# Editing a nanobody against a GNAT-family acetyltransferase

The target, a GNAT-family acetyltransferase from Bacillota (possibly one domain of it): MEIYEVEKRTAQLLTSLLDIWEGSVRATHHFLSDAEIDRIREYVPQALTGVKHLIVAKNDRGEPVAFMGTDLDEQGDPYPLLYMKLM

The starting nanobody, numbered sequentially along its chain: QVQLQQSGGGLVQAGGSLRLSCAASGRTSRIIITGWFRQAPGKEREFVGGIFLPIDLPTYADSVRGRFTISRDDAKATVYLQMNSLKPEDTAVYYCATQHNLGFFDGPEAYRIWGQGTQVTVSS

Here is the predicted structure of the unmutated complex.
Amino acid sequence: MEIYEVEKRTAQLLTSLLDIWEGSVRATHHFLSDAEIDRIREYVPQALTGVKHLIVAKNDRGEPVAFMGTDLDEQGDPYPLLYMKLM
Amino acid sequence: QVQLQQSGGGLVQAGGSLRLSCAASGRTSRIIITGWFRQAPGKEREFVGGIFLPIDLPTYADSVRGRFTISRDDAKATVYLQMNSLKPEDTAVYYCATQHNLGFFDGPEAYRIWGQGTQVTVSS
Repeated sequence: MEIYEVEKRTAQLLTSLLDIWEGSVRATHHFLSDAEIDRIREYVPQALTGVKHLIVAKNDRGEPVAFMGTDLDEQGDPYPLLYMKLM
Repeated sequence: QVQLQQSGGGLVQAGGSLRLSCAASGRTSRIIITGWFRQAPGKEREFVGGIFLPIDLPTYADSVRGRFTISRDDAKATVYLQMNSLKPEDTAVYYCATQHNLGFFDGPEAYRIWGQGTQVTVSS
């Protein structure tokens, strides 16, 4: 397991992170319908490109399995804007 | 930054309706989700519903679905919770809260800014 901060947010990476996001949401947000999740999904790429820091965990095969997008609060402390983990 | 001012609570008989308001001020354009939570005496804080503001998509906890409706007035930076068919079990202090992120709708830890709370009391 390797954890790193993304330097270049390629389209391939964003597609992988979007799939991780969707899997996490479907596992945890049972009150959202498939259609509602699909509508929110359209916003996620914009959020992934817009976060100040994007941190990714990779498995031993180099595949992304978790991520966190963060920004800073008014005190300068990091807070998550967007996150996912595999269950 | 962002501050939240709540209004609209009170006492109502079972079967009645109330509308709660959550007015945001400050840097309101950064708000992504407004959520509603409630807490009855001696109980844990409970998710009621929320709205994903970029597309005006509301969602609800099962206990209130069909009875509560979330809407917004973007010009006033205000989110409303319309509560219909109220039951004594709905008695609680209601809180609105906001996220600048796309975190879990029902996770209190994802919400950075909280309103002051308003009491809703439903008599039988």

All structures and effects described here were predicted from a structural model and have not been verified by experiment.

## Step 1: L57→D + T59→S + F105→D + R112→K

This variant was predicted to match the working design, initially the starting nanobody, and was not kept. Its pose shifted, and binder positions 105 (formerly against target H29, F31 and I40) and 112 lost steady contact. New salt bridges may have compensated: binder D57 paired with target R39, and binder R27 with target D73 and D77.

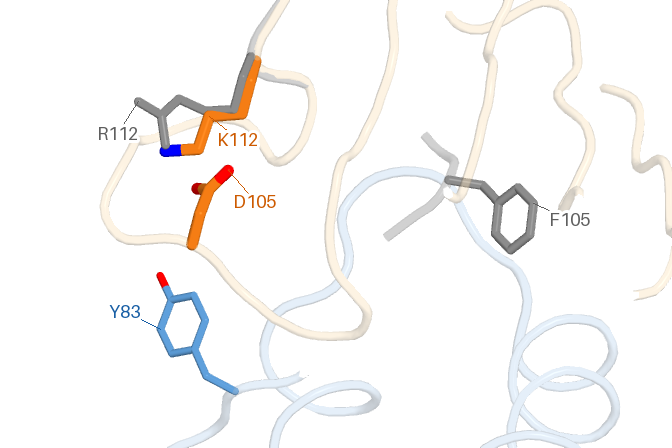
F105→D + R112→K near target Y83, with the old binder laid onto the new pose (old side chains gray, new ones orange, target residues blue). Dashes in these pictures mark polar contacts in a single prediction; the text goes by what most predictions agree on, which may be fewer bonds.

## Step 2: P54→Y + F104→A

This variant was expected to bind far less strongly than the working design. In the binder, P54 of CDR2 had rested against target Y43, and F104 of CDR3 against target H29. Enlarging one and truncating the other left no reliable pose, so neither could be singled out.

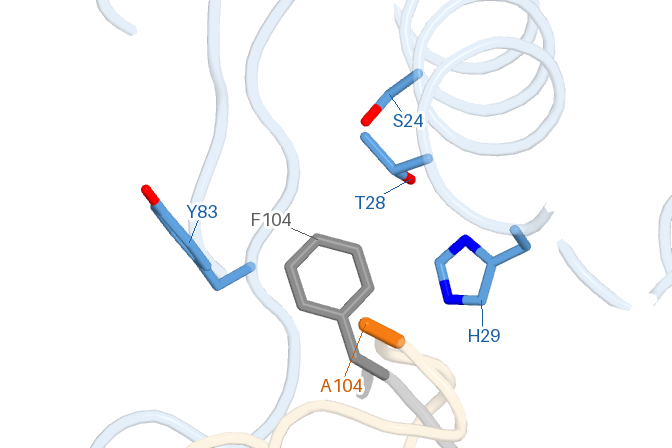
F104→A beside target S24, T28, H29 and Y83.

## Step 3: P54→V + N101→Y

The short version: no predicted change in binding, and the working design stayed. Binder V54, compact and nonpolar like proline, still met target Y43. Binder Y101 kept the contact with target L81 but lost asparagine's hydrogen bond to the target P80 backbone, suggesting that this bond was dispensable.

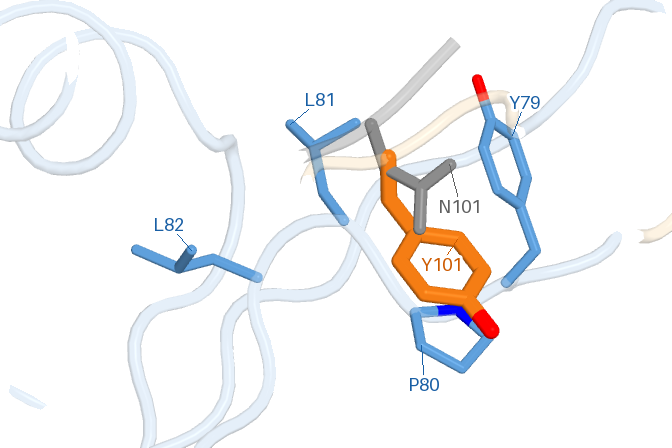
N101→Y beside target Y79, P80, L81 and L82.

## Step 4: I55→P + N101→D + F104→G + D106→G

With these edits, the modelled association deteriorated sharply, and no dependable pose emerged. The original side chains had touched target R39, L81, H29 and F31, respectively. The glycines may have both removed contact surface and loosened CDR3.

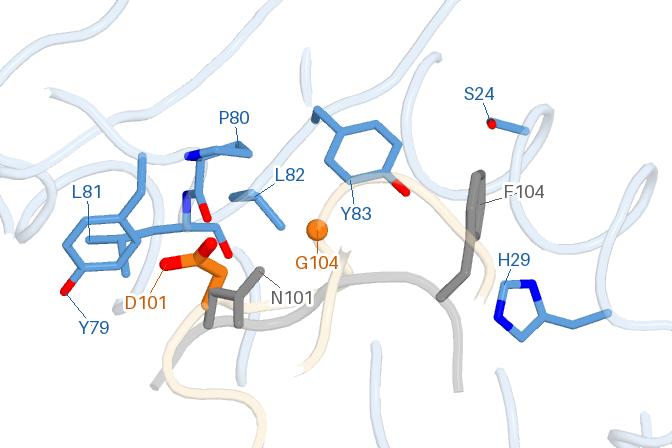
N101→D + F104→G, laid onto the earlier pose, near target H29, P80 and L81.

## Step 5: I55→S + L102→I

This variant was predicted to perform like the working design and was set aside. Binder S55 only grazed target R39 and Y43. Binder L102 had nestled among target W21, I40, V44 and L82; isoleucine instead met I40, Y43, V44 and A47. That hydrophobic patch apparently accepted either aliphatic shape.

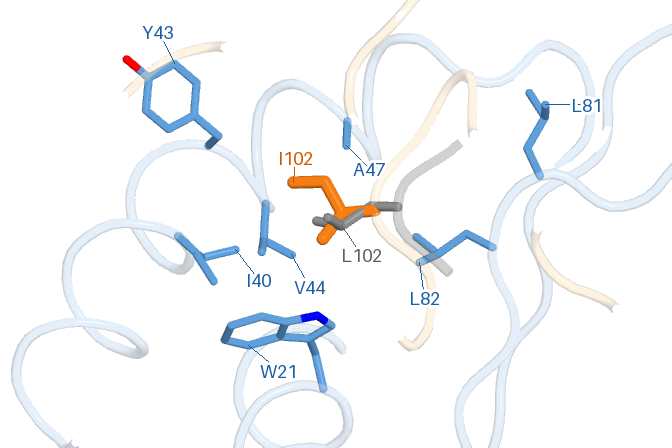
L102→I among target W21, I40, Y43, V44, A47 and L82.

## Step 6: P54→A + F104→G

This variant was predicted to bind less strongly than the working design. Its pose was uncertain, but both edits removed nonpolar surface, which plausibly weakened the contacts with target Y43 and H29.

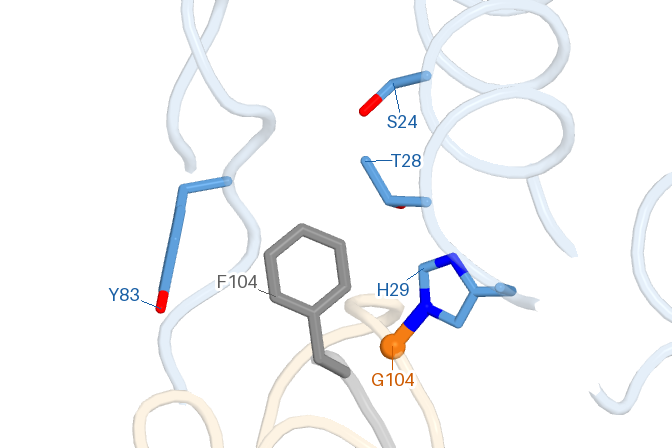
F104→G beside target S24, T28, H29 and Y83.

## Step 7: I55→L + F105→V

In short, predicted binding was worse, with no trustworthy pose. Binder I55 had touched target R39, while binder F105 had spanned target H29, F31 and I40. Valine has less reach, yet aspartate had been tolerated there in the shifted pose of step 1, so losing the ring was not a sufficient explanation.

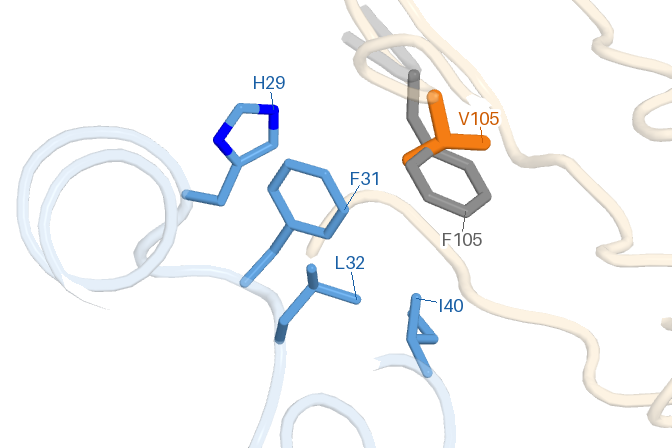
F105→V beside target H29, F31, L32 and I40.

## Step 8: F52→L + T59→D + N101→D + G103→T

Here the computed association weakened greatly, and the binder could not be placed reliably. Binder F52 had lain against target I40 and Y43. The aspartates introduced charge where the binder had met nonpolar target F31, L32 and L81, and threonine added bulk near target Y83. Any of these could have contributed.

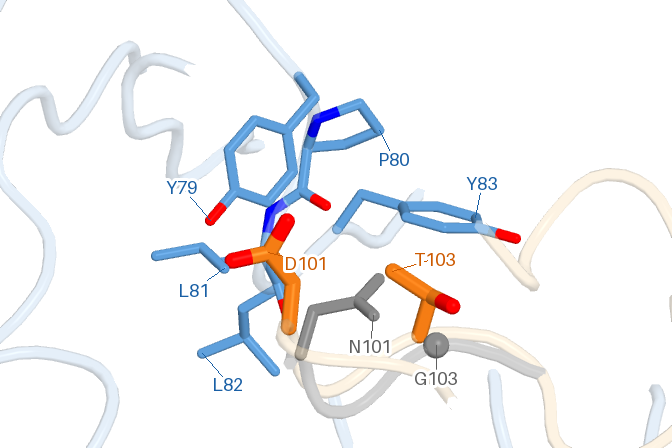
N101→D + G103→T, laid onto the earlier pose, near target P80, L81 and Y83.

## Step 9: I55→E + L57→D + L102→Y + F104→M

This variant was predicted to fall far short of the working design and had no convincing pose. Tyrosine may have been too large for binder L102's site among target W21, I40 and V44. The new acids could have paired with target R39, but also risked repulsion from target E36.

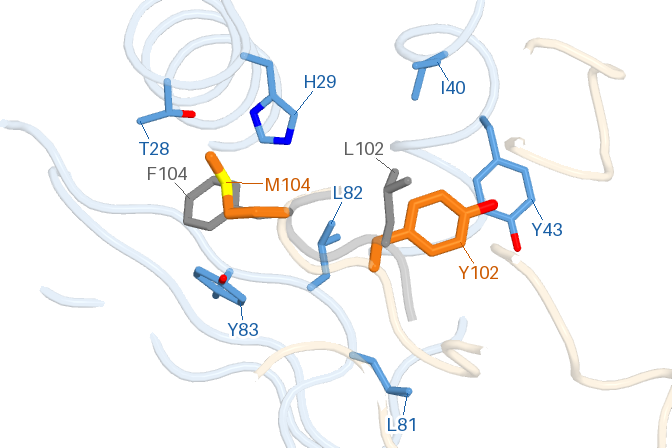
L102→Y + F104→M, laid onto the earlier pose, near target H29, I40, Y43 and L82.

## Step 10: P58→A + N101→F

This variant was predicted to bind more strongly and became the working design. Binder F101 gave up the hydrogen bond to target P80 and reached target A47, V51 and G69, a nonpolar surface suited to a phenyl ring. Binder L102 exchanged its backbone bond with target L81 for one with Y83. Binder A58, like the proline, only brushed target E36, but could still have influenced loop shape.

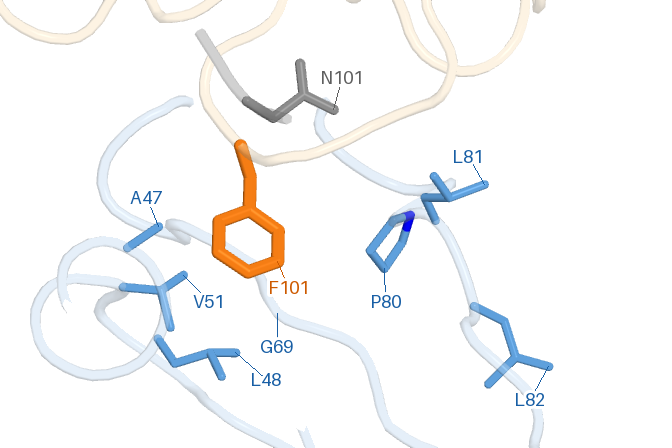
N101→F among target A47, V51, G69, P80 and L81.

## Step 11: L57→M + H100→R + F101→N + R112→Y

The computed verdict was better binding, and all four edits were carried forward. Binder H100 had lacked a steady partner, whereas arginine formed salt bridges with target D71 and D77. Flexible binder M57 added target I40 to its contacts with E36 and R39, and binder Y112 traded a salt bridge to target D77 for contact with P78 and Y79. Together, these apparently outweighed losing the ring at binder position 101.

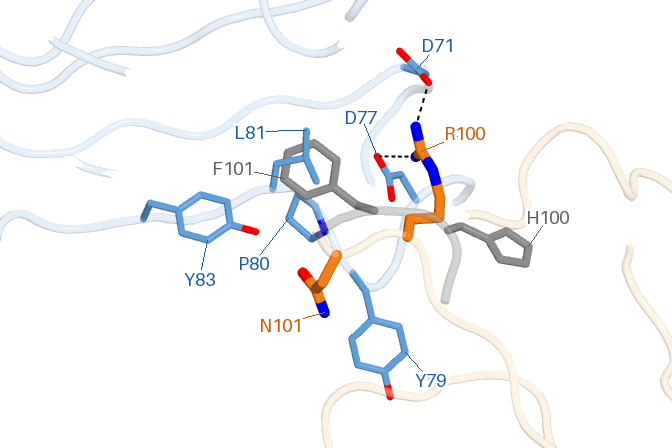
F101→N + H100→R near target D71, D77, Y79 and L81, with the old binder laid onto the new pose.

## Step 12: M57→L + G103→S

With this pair, the predicted association deteriorated greatly. Binder L57 no longer reached target I40. In CDR3, binder R100 lost its salt bridges and L102 its backbone bond to target Y83. Since leucine had served at position 57 earlier, serine may have disturbed a loop that needed glycine's flexibility, though it was not tested alone.

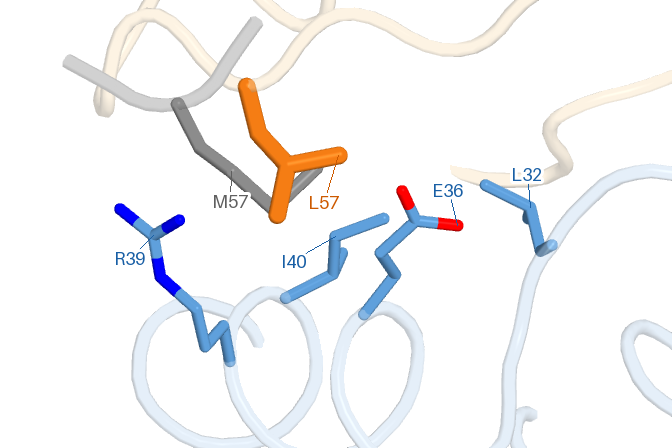
M57→L beside target L32, E36, R39 and I40.

## Step 13: M57→E + F105→V

This variant was expected to bind far more weakly than the working design and yielded no reliable pose. Glutamate put a charge where methionine had touched target E36, R39 and I40, and valine shortened the side chain lying against target F31 and L32. Step 1 had tolerated aspartate at both positions, so the cause remained unclear.

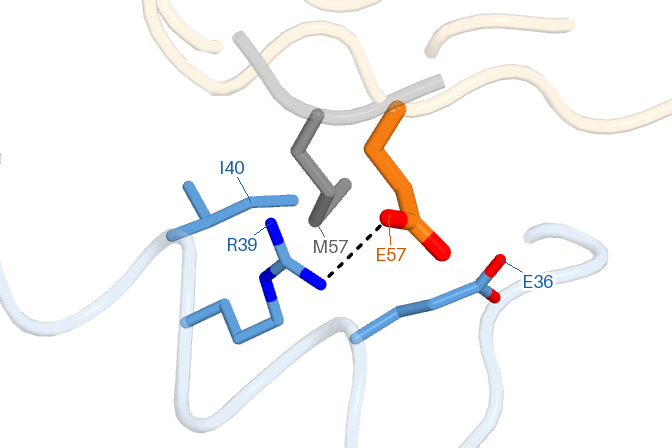
M57→E beside target E36, R39 and I40.

## Step 14: F104→I + Y112→H

This variant was predicted to bind less strongly than the working design. Binder F104 had come to lie against target V25 and Y83, whereas isoleucine met H29. Binder H112 lost tyrosine's contacts with target P78 and Y79, and binder R100 lost its salt bridges. The larger aromatics may have helped position CDR3.

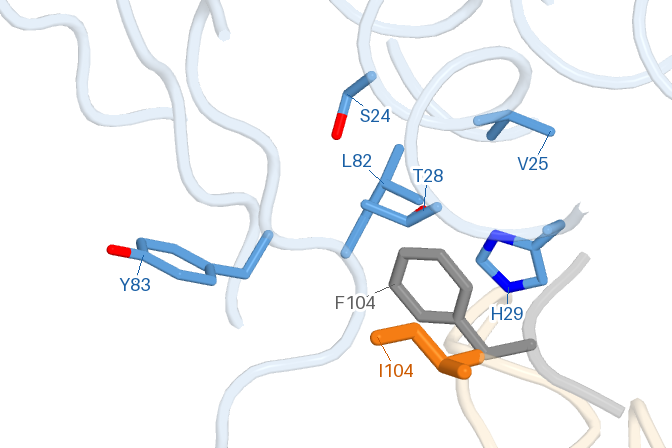
F104→I beside target V25, H29 and Y83.

## Step 15: T59→I

In brief, predicted binding was better, and this single edit joined the working design. Threonine in CDR2 had touched target F31 and L32 and hydrogen-bonded to target E36. Isoleucine gave up that bond but kept both nonpolar neighbours, which presumably suited its hydrocarbon side chain better. Binder R65 also regained a hydrogen bond to the target F31 backbone.

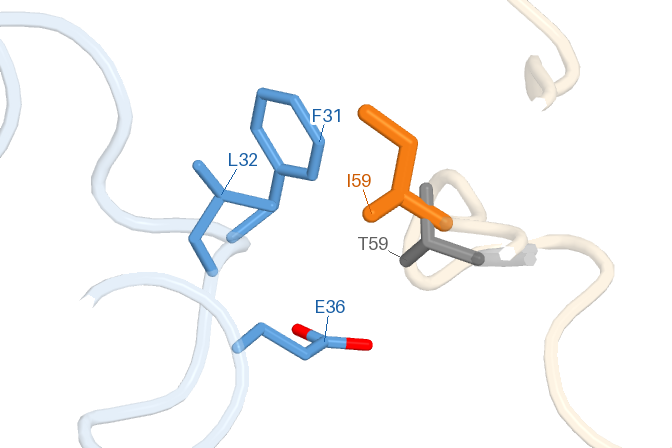
T59→I beside target F31, L32 and E36.

## Step 16: I33→V + F52→V

With these edits, the modelled association improved, and both were kept. Binder position 33 in CDR1 made no steady contact before or after, and V52 only skimmed target I40, which phenylalanine had pressed against. The benefit may have been indirect, with smaller side chains letting CDR3 settle: binder N101 gained contact with target Y83, and binder F104 with target M84.

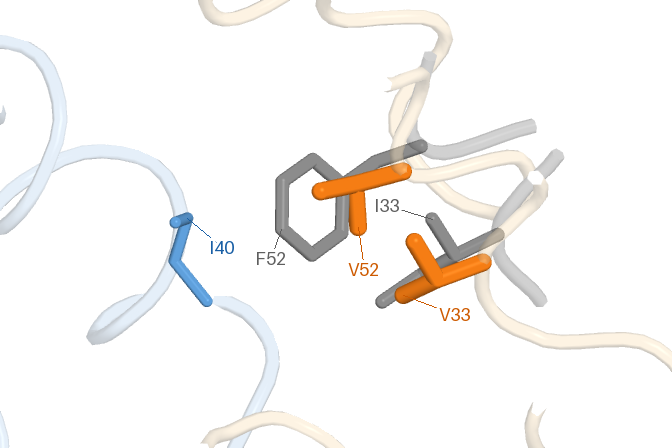
F52→V + I33→V, with target I40.

## Step 17: P54→G + I55→F + L102→E + G103→R

This variant was predicted to fall well below the working design, with no credible pose. Glutamate replaced a leucine that had sat among target Y43, V44 and L82, where burying charge would probably be costly. The other edits confounded this reading, altering the CDR2 contacts with target Y43 and replacing a CDR3 glycine.

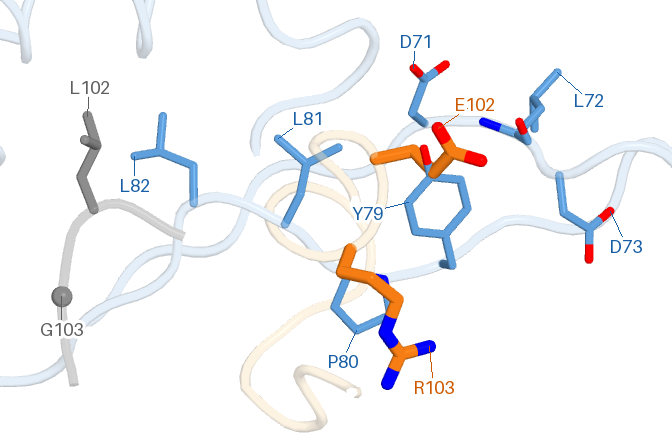
L102→E + G103→R, laid onto the earlier pose, near target D71, D73, L81 and L82.

## Step 18: Q99→L

This variant was expected to bind much less strongly than the working design, although neither side chain touched the target steadily. Binder N101 lost its hydrogen bond to the target L82 backbone and its contact with target Y83. Glutamine may therefore have supported the shape of CDR3 from within the binder.

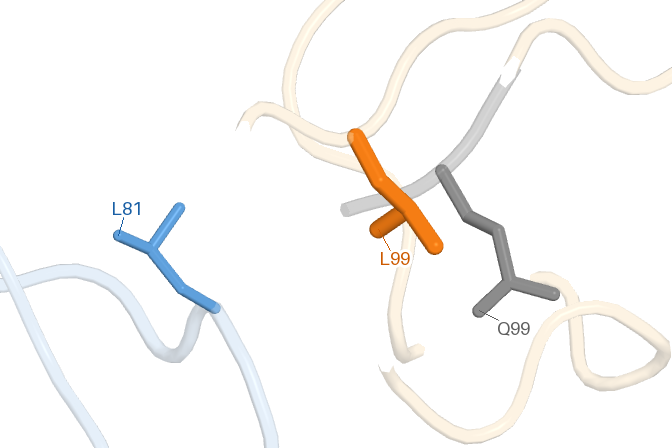
Q99→L near target L81.

## Step 19: P54→H + F104→R

The upshot was far worse predicted binding. Binder P54 had met target Y43, and binder F104 had lain against target Y83 and M84. The pose changed and neither replacement found a steady partner, suggesting that the more polar side chains suited these surfaces poorly.

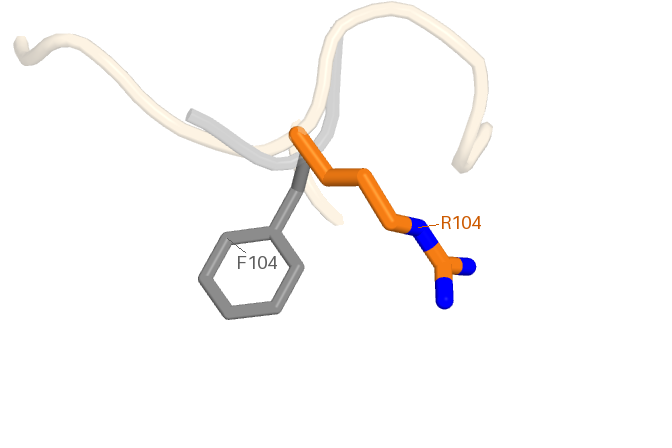
F104→R, with the old binder laid onto the new pose and no target residue close enough to draw.

## What the predictions favor

The best design came from step 16 and was predicted to bind far better than the start, with a confidently modelled interface. It carried I33→V + F52→V + L57→M + P58→A + T59→I + H100→R + R112→Y.

Its sequence: QVQLQQSGGGLVQAGGSLRLSCAASGRTSRIIVTGWFRQAPGKEREFVGGIVLPIDMAIYADSVRGRFTISRDDAKATVYLQMNSLKPEDTAVYYCATQRNLGFFDGPEAYYIWGQGTQVTVSS

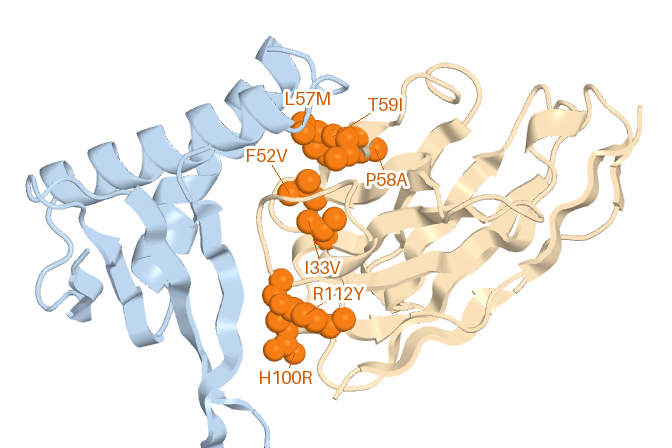
The final complex, with the target pale blue, the binder pale orange and side chains that differ from the start as orange spheres.

The predictions favored a largely nonpolar interface. In CDR3, binder position 102 suited leucine or isoleucine against target Y43 and V44. Phenylalanine was favored at 104, against target Y83 and M84, and at 105, against target H29, L32 and I40. In CDR2, they favored a compact proline or valine at 54 beside target Y43, isoleucine at 55 and methionine at 57 along target R39 and I40, and isoleucine at 59 beside target L32. Polar contacts completed the site: binder N101 hydrogen-bonded to the backbone of target L82 and Y83, and binder R100 to target Y79.

The predictions argued against replacing binder Q99 with leucine, despite its lack of direct contact. They also disfavored replacing binder G103 or F104, placing aspartate at 101, and putting a charged or bulky residue at 102, although those edits were only tested in combination with others.